# Fitting a minibinder to the strand edge of TsaE

The binder covers an exposed β-strand of its target, the loop leading into that strand, and a neighbouring patch of hydrophobic and charged side chains. This surface belongs to TsaE from Desulfobulbales, the ATPase subunit of the tRNA threonylcarbamoyltransferase complex. The 94-residue minibinder pairs its third strand with the target's strand and rests its helices against the loop.

Target sequence: MKSGFSIRIKTIQETERIGEILGRKAIGGDVLCLRGDLGAGKTTLTQSIARGLEVPEKYYVSSPSFTILHEYSGRISLYHMDFYRLSGSNEVIELGFEELFYLDGLTVIEWPERAEDILPERRIDIDIRLEEDEERILSFSSDDEVYLKILKEKLCG

Starting binder: ERSLEVRVERLSARFGQLTIRVGDHSFRLVFLTSGPRGFILDPREAERDDPARQRLQQALRDFASKPEPTEEARRRLIEAAAEFARAADASERV

Here is the predicted structure of the unmutated complex.
């Protein structure tokens, strides 16, 4: 059973702060899988992660629904993937995206459910749930308990 | 002035790739090419008050709207990407 922890978010500024910390503290090979309904805040979180990675904001292109991969240069590379429109894991493999999971960049995957069977074992799943009053709950989980503990220390320490 | 390279290529029947390099920075987009149907506008595109970014996004939509994009659509995408990169670079030097 996965270990996990949750953070309650009362404002968009808190989402942005968490994203900036995630980007600033990311090391090569980190993989974040963002889950949650459309409009839950996945793109806001990703934009804040990019800011924490020192991706110059002027080069950041918002993720239109028809783009699948955005690759940016920052402190380390950012591989922002959105699998919503993919037919399944076979297209991820055919496009060569699976190899990016294991490079020295940060991979952020939206809609990982579309390719669940190829996701790396060492990853953090972040579930963003919209609550009443515009609040959100960010639930972090991983099968890798050491990785999760390190992440919790980076966010809460 | 920083170097600028823009490249557009087809990866497969369903996907295209745009690569932009300006100085030490680069970015790469992989996008769906064979139909506008099912495109979902992201509400967070409220950052659309950046005209160069808006034109790049529109050029991407136009290029991706057909299975066989026209040479004109390709040219417009390359021009929009170059404008975006130059505008971003000029902002960085301020």
């Amino acid at each position: 059973m996965k270990s996990g922890f949750s953070i309650r978010i009362k404002t968009i500024q808190e989402t942005e702060r968490i994203g900036e910390i995630l980007g600033r503290k990311a090391i090569g090979g980190d993989v974040l899988c963002l889950r949650g309904d459309l409009g839950a805040g996945k793109t806001t979180l990703t934009q804040s992660i990019a800011r924490g990675l020192e991706v110059p904001e002027k080069y950041y292109v918002s993720s239109p629904s028809f783009t699948i991969l955005h690759e940016y240069s920052g402190r380390i590379s950012l591989y922002h993937m959105d699998f919503y429109r993919l037919s399944g894991s076979n297209e991820v493999i055919e496009l060569g995206f699976e190899e990016l999971f294991y490079l020295d960049g940060l991979t952020v995957i939206e809609w990982p459910e579309r390719a669940e069977d190829i996701l790396p074992e060492r990853r953090i799943d972040i579930d963003i749930r919209l609550e009443e009053d515009e609040e959100r709950i960010l639930s972090f989980s991983s099968d890798d308990e050491v990785y999760l503990k390190i992440l919790k220390e980076k966010l809460c320490g | 002035e920083r170097s600028l390279e823009v490249r557009v290529e087809r990866l497969s029947a369903r996907f295209g790739q745009l690569t932009i390099r300006v100085g030490d920075h680069s970015f790469r987009l992989v996008f769906l090419t064979s139909g506008p149907r099912g495109f979902i506008l992201d509400p967070r595109e409220a950052e659309r008050d950046d005209p160069a970014r808006q034109r790049l996004q529109q050029a991407l939509r136009d290029f991706a709207s057909k299975p066989e994009p026209t040479e004109e659509a390709r040219r417009r995408l390359i021009e929009a990407a170059a404008e975006f990169a130059r505008a971003a670079d000029a902002s960085e030097r301020v």

Every structure and binding effect described here is computed, and none has been measured. Each trial makes one swap in the template, meaning the best design so far, and is judged against it.

## Where the paired strands meet the loop

What happens when L32A trims a leucine on the binder's third strand? The swap is predicted to be neutral, and the template stays. Alanine keeps the backbone hydrogen bond with target Phe66 but loses the contact with target Arg85, which therefore seems to add little.

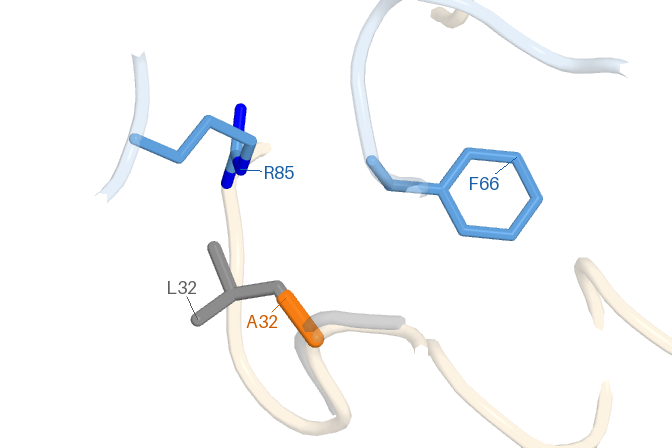
L32A beside target Phe66 and Arg85, with the old side chain gray, the new one orange and target residues blue. Here and below, any dashes link polar atoms that lie close in one sampled model; the discussion ignores those that don't recur across predictions.

Next door, how does F31W fare? Predicted binding is weaker. Binder Phe31 lies against target Phe66 and Thr67, whereas the tryptophan variant cannot be placed reliably on the target. The larger ring may not fit, though there is no dependable structure to confirm this.

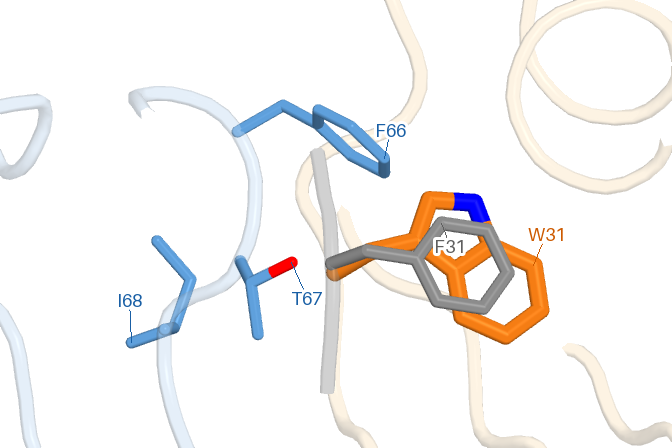
F31W with target Phe66, Thr67 and Ile68.

## Around target Tyr59 and the rim

Does R2L, near the binder's amino terminus, make a difference? Predicted binding is about the same. Arg2 only grazes target Tyr59, and leucine finds no lasting partner, so the position appears peripheral.

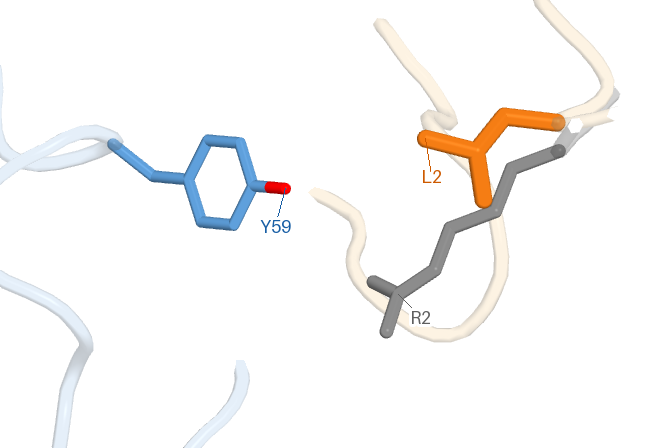
R2L near target Tyr59.

What does A88M do in the binder's second helix? It is predicted to be neutral. Ala88 touches target Lys58 and Tyr59, while methionine keeps only the tyrosine. Binder Val22 also loses target Tyr59, and binder Ala64 loses target Phe66, at no evident net cost.

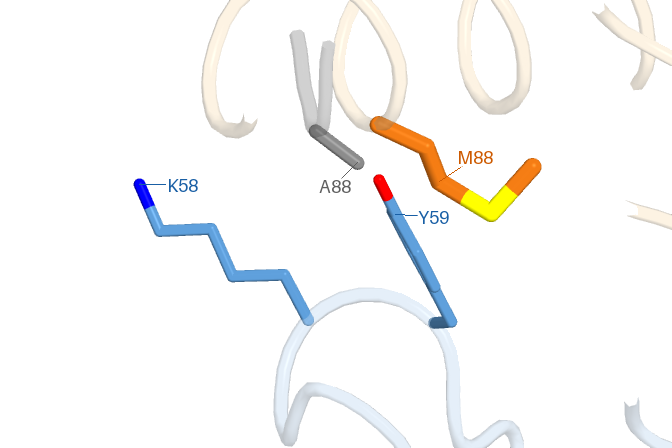
A88M with target Lys58 and Tyr59.

And if R44Q removes a charge from a binder loop? Predicted binding hardly moves, so the starting design remains the template. Glutamine gives up the arginine's contact with target Thr44. Elsewhere, binder Leu41 reaches target Phe66 while binder Val22 leaves target Tyr59.

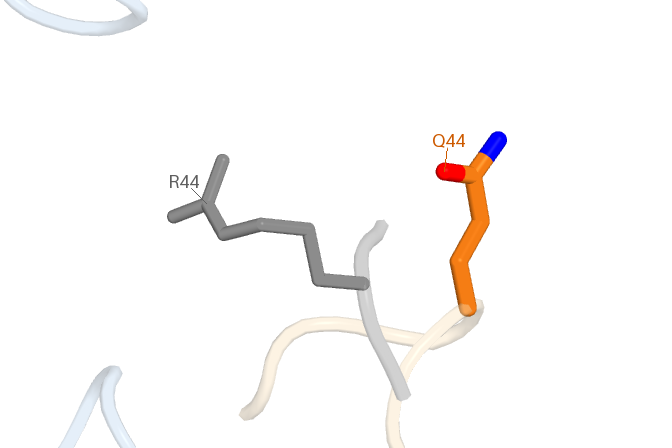
R44Q, with the old binder laid onto the new pose and no target residue near enough to draw.

## Beside target Tyr72 and Phe66

How does the binder's third strand take F27L? The swap brings a predicted gain and enters the template. Leucine sits against target Tyr72 just as phenylalanine did, and binder Leu32 adds a packing contact with target Phe66. A smaller, more flexible side chain may let the paired strands settle together better.

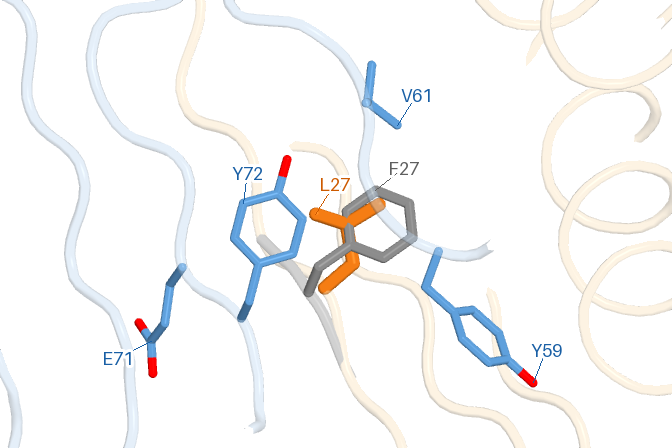
F27L among target Tyr59, Val61, Glu71 and Tyr72.

What follows when L60I moves a side-chain branch in the binder's first helix? The result is a predicted loss. Isoleucine still touches target Phe66, but binder Leu32 and Ala64 no longer nestle against that residue. Branching next to the backbone suits helices less well and may disturb the fit around the ring.

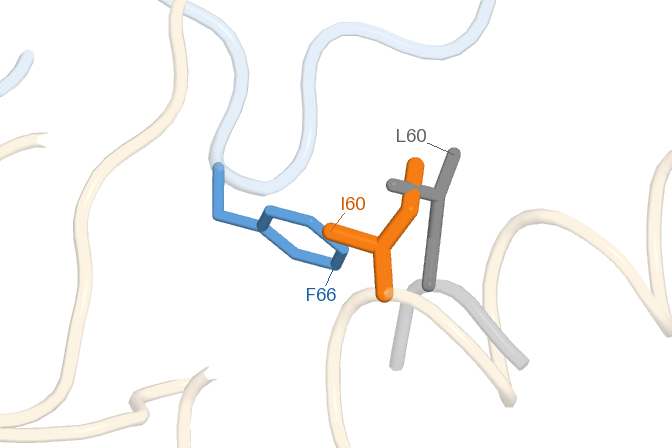
L60I next to target Phe66.

## The patch around target Ile68

What comes of F15E, which puts an acid on the binder's second strand? Predicted binding is far weaker. Phe15 spans target Ile68, Leu86, Glu91 and Leu95, whereas glutamate reaches only Leu95. The binder shifts, and its Leu32 loses packing against target Phe66 and Arg85. A carboxylate is probably a poor cover for this greasy patch, especially beside the target's Glu91.

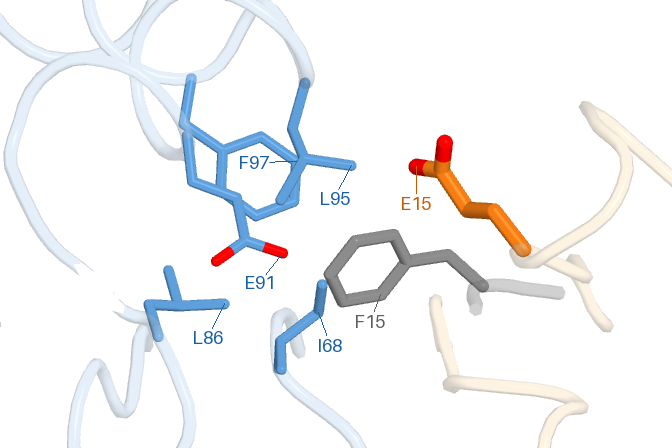
F15E with target Ile68, Leu86, Glu91, Leu95 and Phe97.

How about a positive charge nearby, through L32R? This is predicted to be strongly deleterious. In the template, binder Leu32 touches target Phe66, Ile68 and Arg85; with arginine, no trustworthy arrangement of the complex emerges. Since alanine was tolerated earlier, the likely problem is arginine's length or its charge near target Arg85.

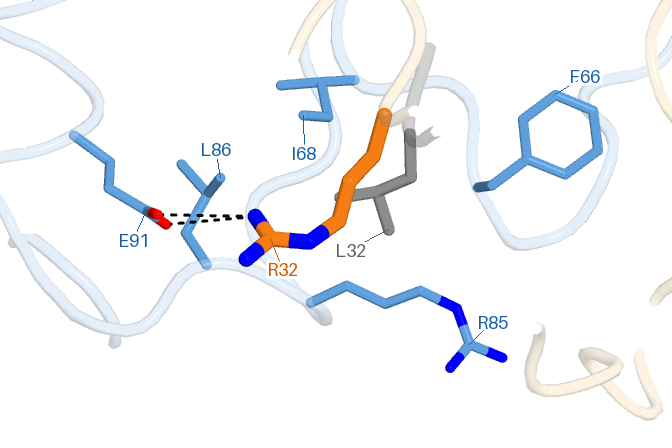
L32R with target Phe66, Ile68, Arg85, Leu86 and Glu91.

What if F15I exchanges the binder's ring for an aliphatic side chain? Predicted binding is weaker, and Phe15 stays. Isoleucine retains only target Leu95, and binder Leu32 loses its packing against target Phe66. The loss is milder than with glutamate, suggesting that both hydrophobicity and reach matter here.

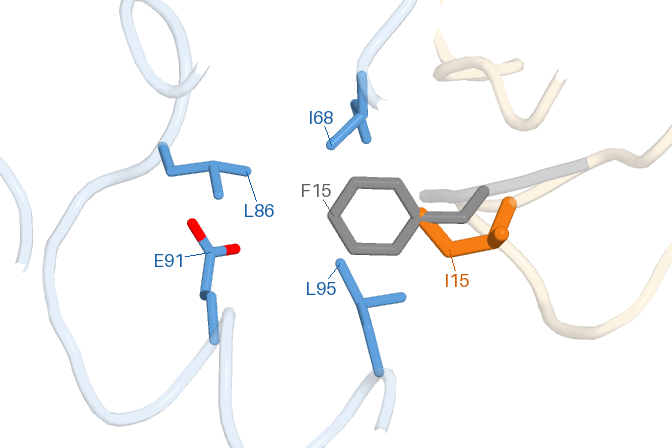
F15I facing target Ile68, Leu86, Glu91 and Leu95.

## The middle of the strand pair and a binder loop

What is the effect of R28I on the binder's third strand? It is predicted to be deleterious. Isoleucine preserves the backbone hydrogen bond and the packing with target Glu71, but cannot form arginine's salt bridge to it. That missing charge pair is the likely cost.

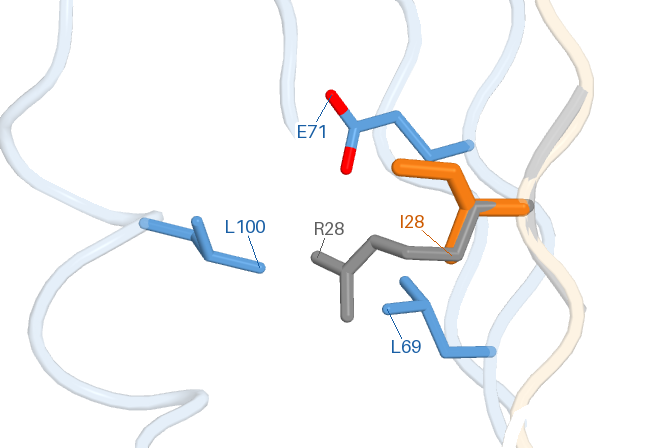
R28I with target Leu69, Glu71 and Leu100.

Does it matter if G38E gives a binder loop glycine a side chain? The swap is predicted to be neutral and is not kept. Gly38 only brushes target Phe66, and glutamate makes no persistent contact. Binder Ala64 slips away from target Phe66 without apparent penalty.

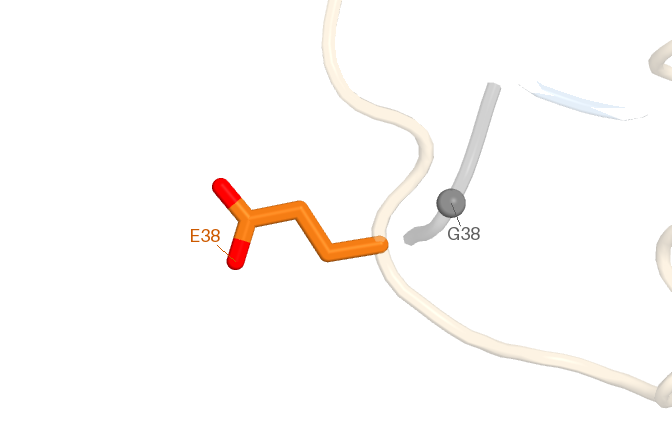
G38E, with the old binder overlaid on the new pose and no target residue close enough to show.

Back on the strand, where does L29I lead? Predicted binding is stronger, and Ile29 joins Leu27 in the template. It keeps leucine's contact with target His70 and adds target Thr67. Binder Gln57 also meets target Val61, although binder Leu32 loses packing against target Phe66. Branching near the backbone generally suits strands, which may help alongside the wider contact.

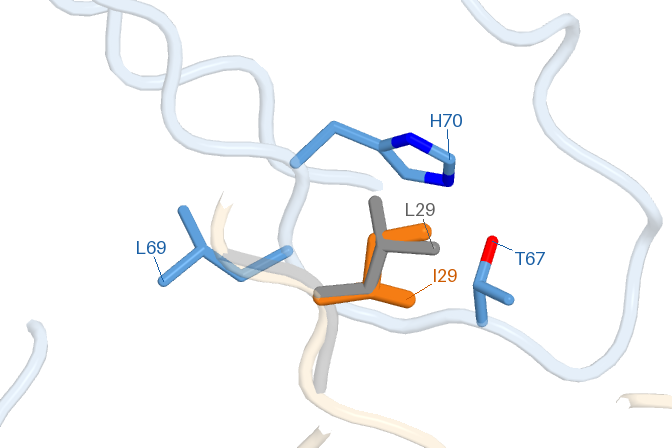
L29I beside target Thr67, Leu69 and His70.

## From target Pro56 to Ser62

What happens when R53E reverses a charge in the binder's first helix? The swap is predicted to be beneficial and is carried forward. Arg53 donated hydrogen bonds to the backbone of target Glu57 and Tyr60. Glutamate instead lies against target Val61 and bonds to both the backbone and side chain of target Ser62. Binder Ile29 also takes over from binder Gln57 against target Val61. A carboxylate can accept hydrogen bonds from an amide and a hydroxyl together, which plausibly explains the gain.

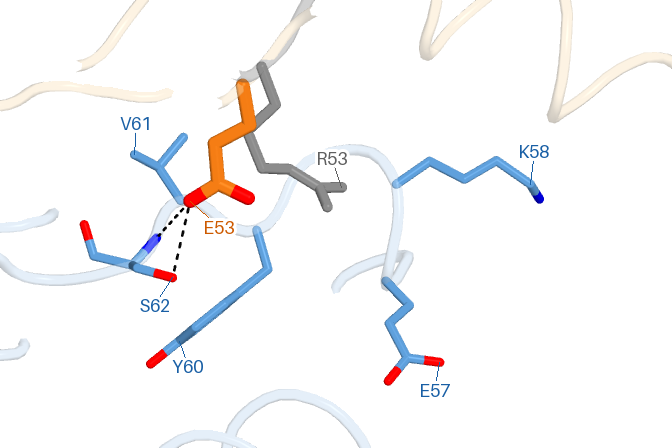
R53E with target Glu57, Lys58, Tyr60, Val61 and Ser62.

How does the larger ring of H25Y fare on the binder's third strand? Predicted binding is essentially unchanged, so histidine stays. Either ring rests against target Pro56 and Tyr59, and a new contact between binder Leu32 and target Ile68 brings no clear advantage.

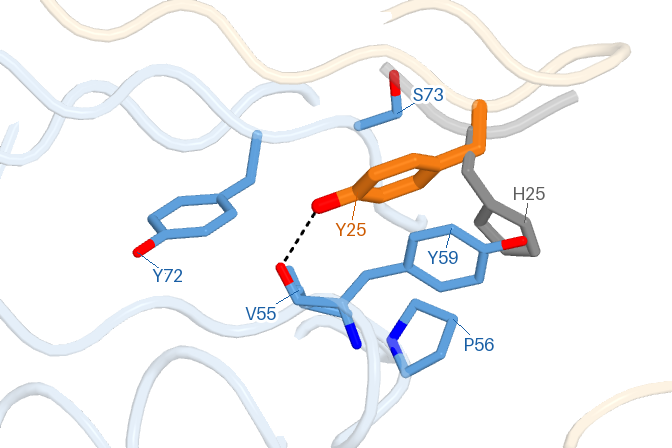
H25Y with target Val55, Pro56, Tyr59, Tyr72 and Ser73.

What about A88V in the binder's second helix? It gives a predicted loss. Valine still touches target Lys58 and Tyr59, but binder Ile29 parts from target Val61. Methionine was tolerated here in an earlier template, so valine's rigid branching within a helix is a likelier cause than size alone.

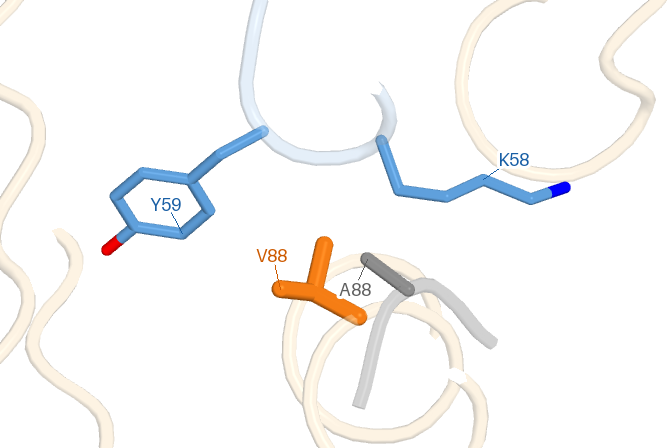
A88V beside target Lys58 and Tyr59.

## Across from target Glu71

What does R28Y do, with an aromatic ring replacing the binder's arginine? Predicted binding is weaker, and the template is unchanged. Tyrosine keeps the backbone bond and packing with target Glu71 but loses the salt bridge. A new hydrogen bond from binder Arg48 to the backbone of target Tyr60 does not make up for it. As with isoleucine, the lost charge looks responsible.

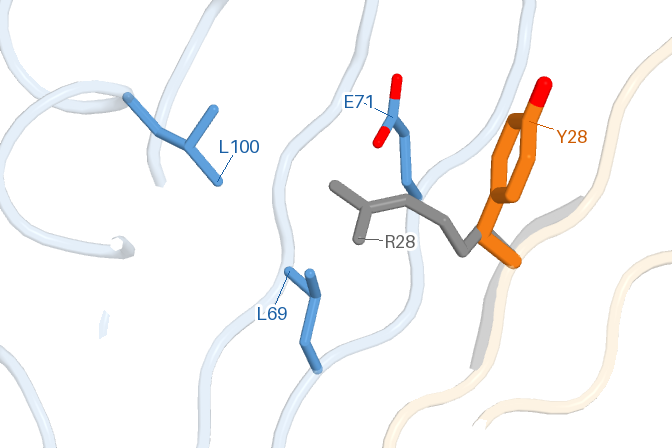
R28Y with target Leu69, Glu71 and Leu100.

## What this surface asks of a binder

The best design carries F27L/L29I/R53E. Its interface is modelled with confidence, and its predicted binding is far stronger than that of the start.

Final binder: ERSLEVRVERLSARFGQLTIRVGDHSLRIVFLTSGPRGFILDPREAERDDPAEQRLQQALRDFASKPEPTEEARRRLIEAAAEFARAADASERV

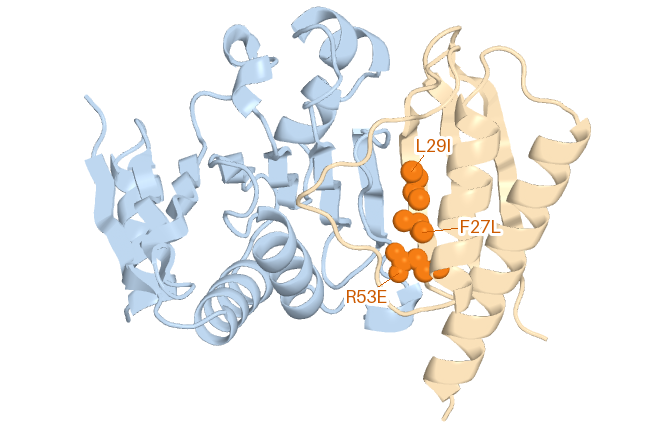
The final complex, with the target pale blue, the binder pale orange and the F27L/L29I/R53E side chains as orange spheres.

The predictions favor a binder strand, residues 26 to 32, whose backbone pairs with the target between Phe66 and Ser73. Along it they prefer leucine at 27 against target Tyr72, arginine at 28 for the salt bridge to target Glu71, isoleucine at 29 against target Val61, Thr67 and His70, and phenylalanine at 31 beside target Phe66. Off the strand, they favor a broad hydrophobic ring at binder position 15 over target Ile68, Leu86 and Leu95, glutamate at 53 to bond with target Ser62, and leucine at 60 against target Phe66.

They weigh most heavily against glutamate at binder position 15 and arginine at 32. They also disfavor isoleucine at 15, tryptophan at 31, uncharged replacements at 28, and β-branched side chains at helical positions 60 and 88. Binder positions 2, 25, 38 and 44 appear more forgiving, at least for the swaps tried.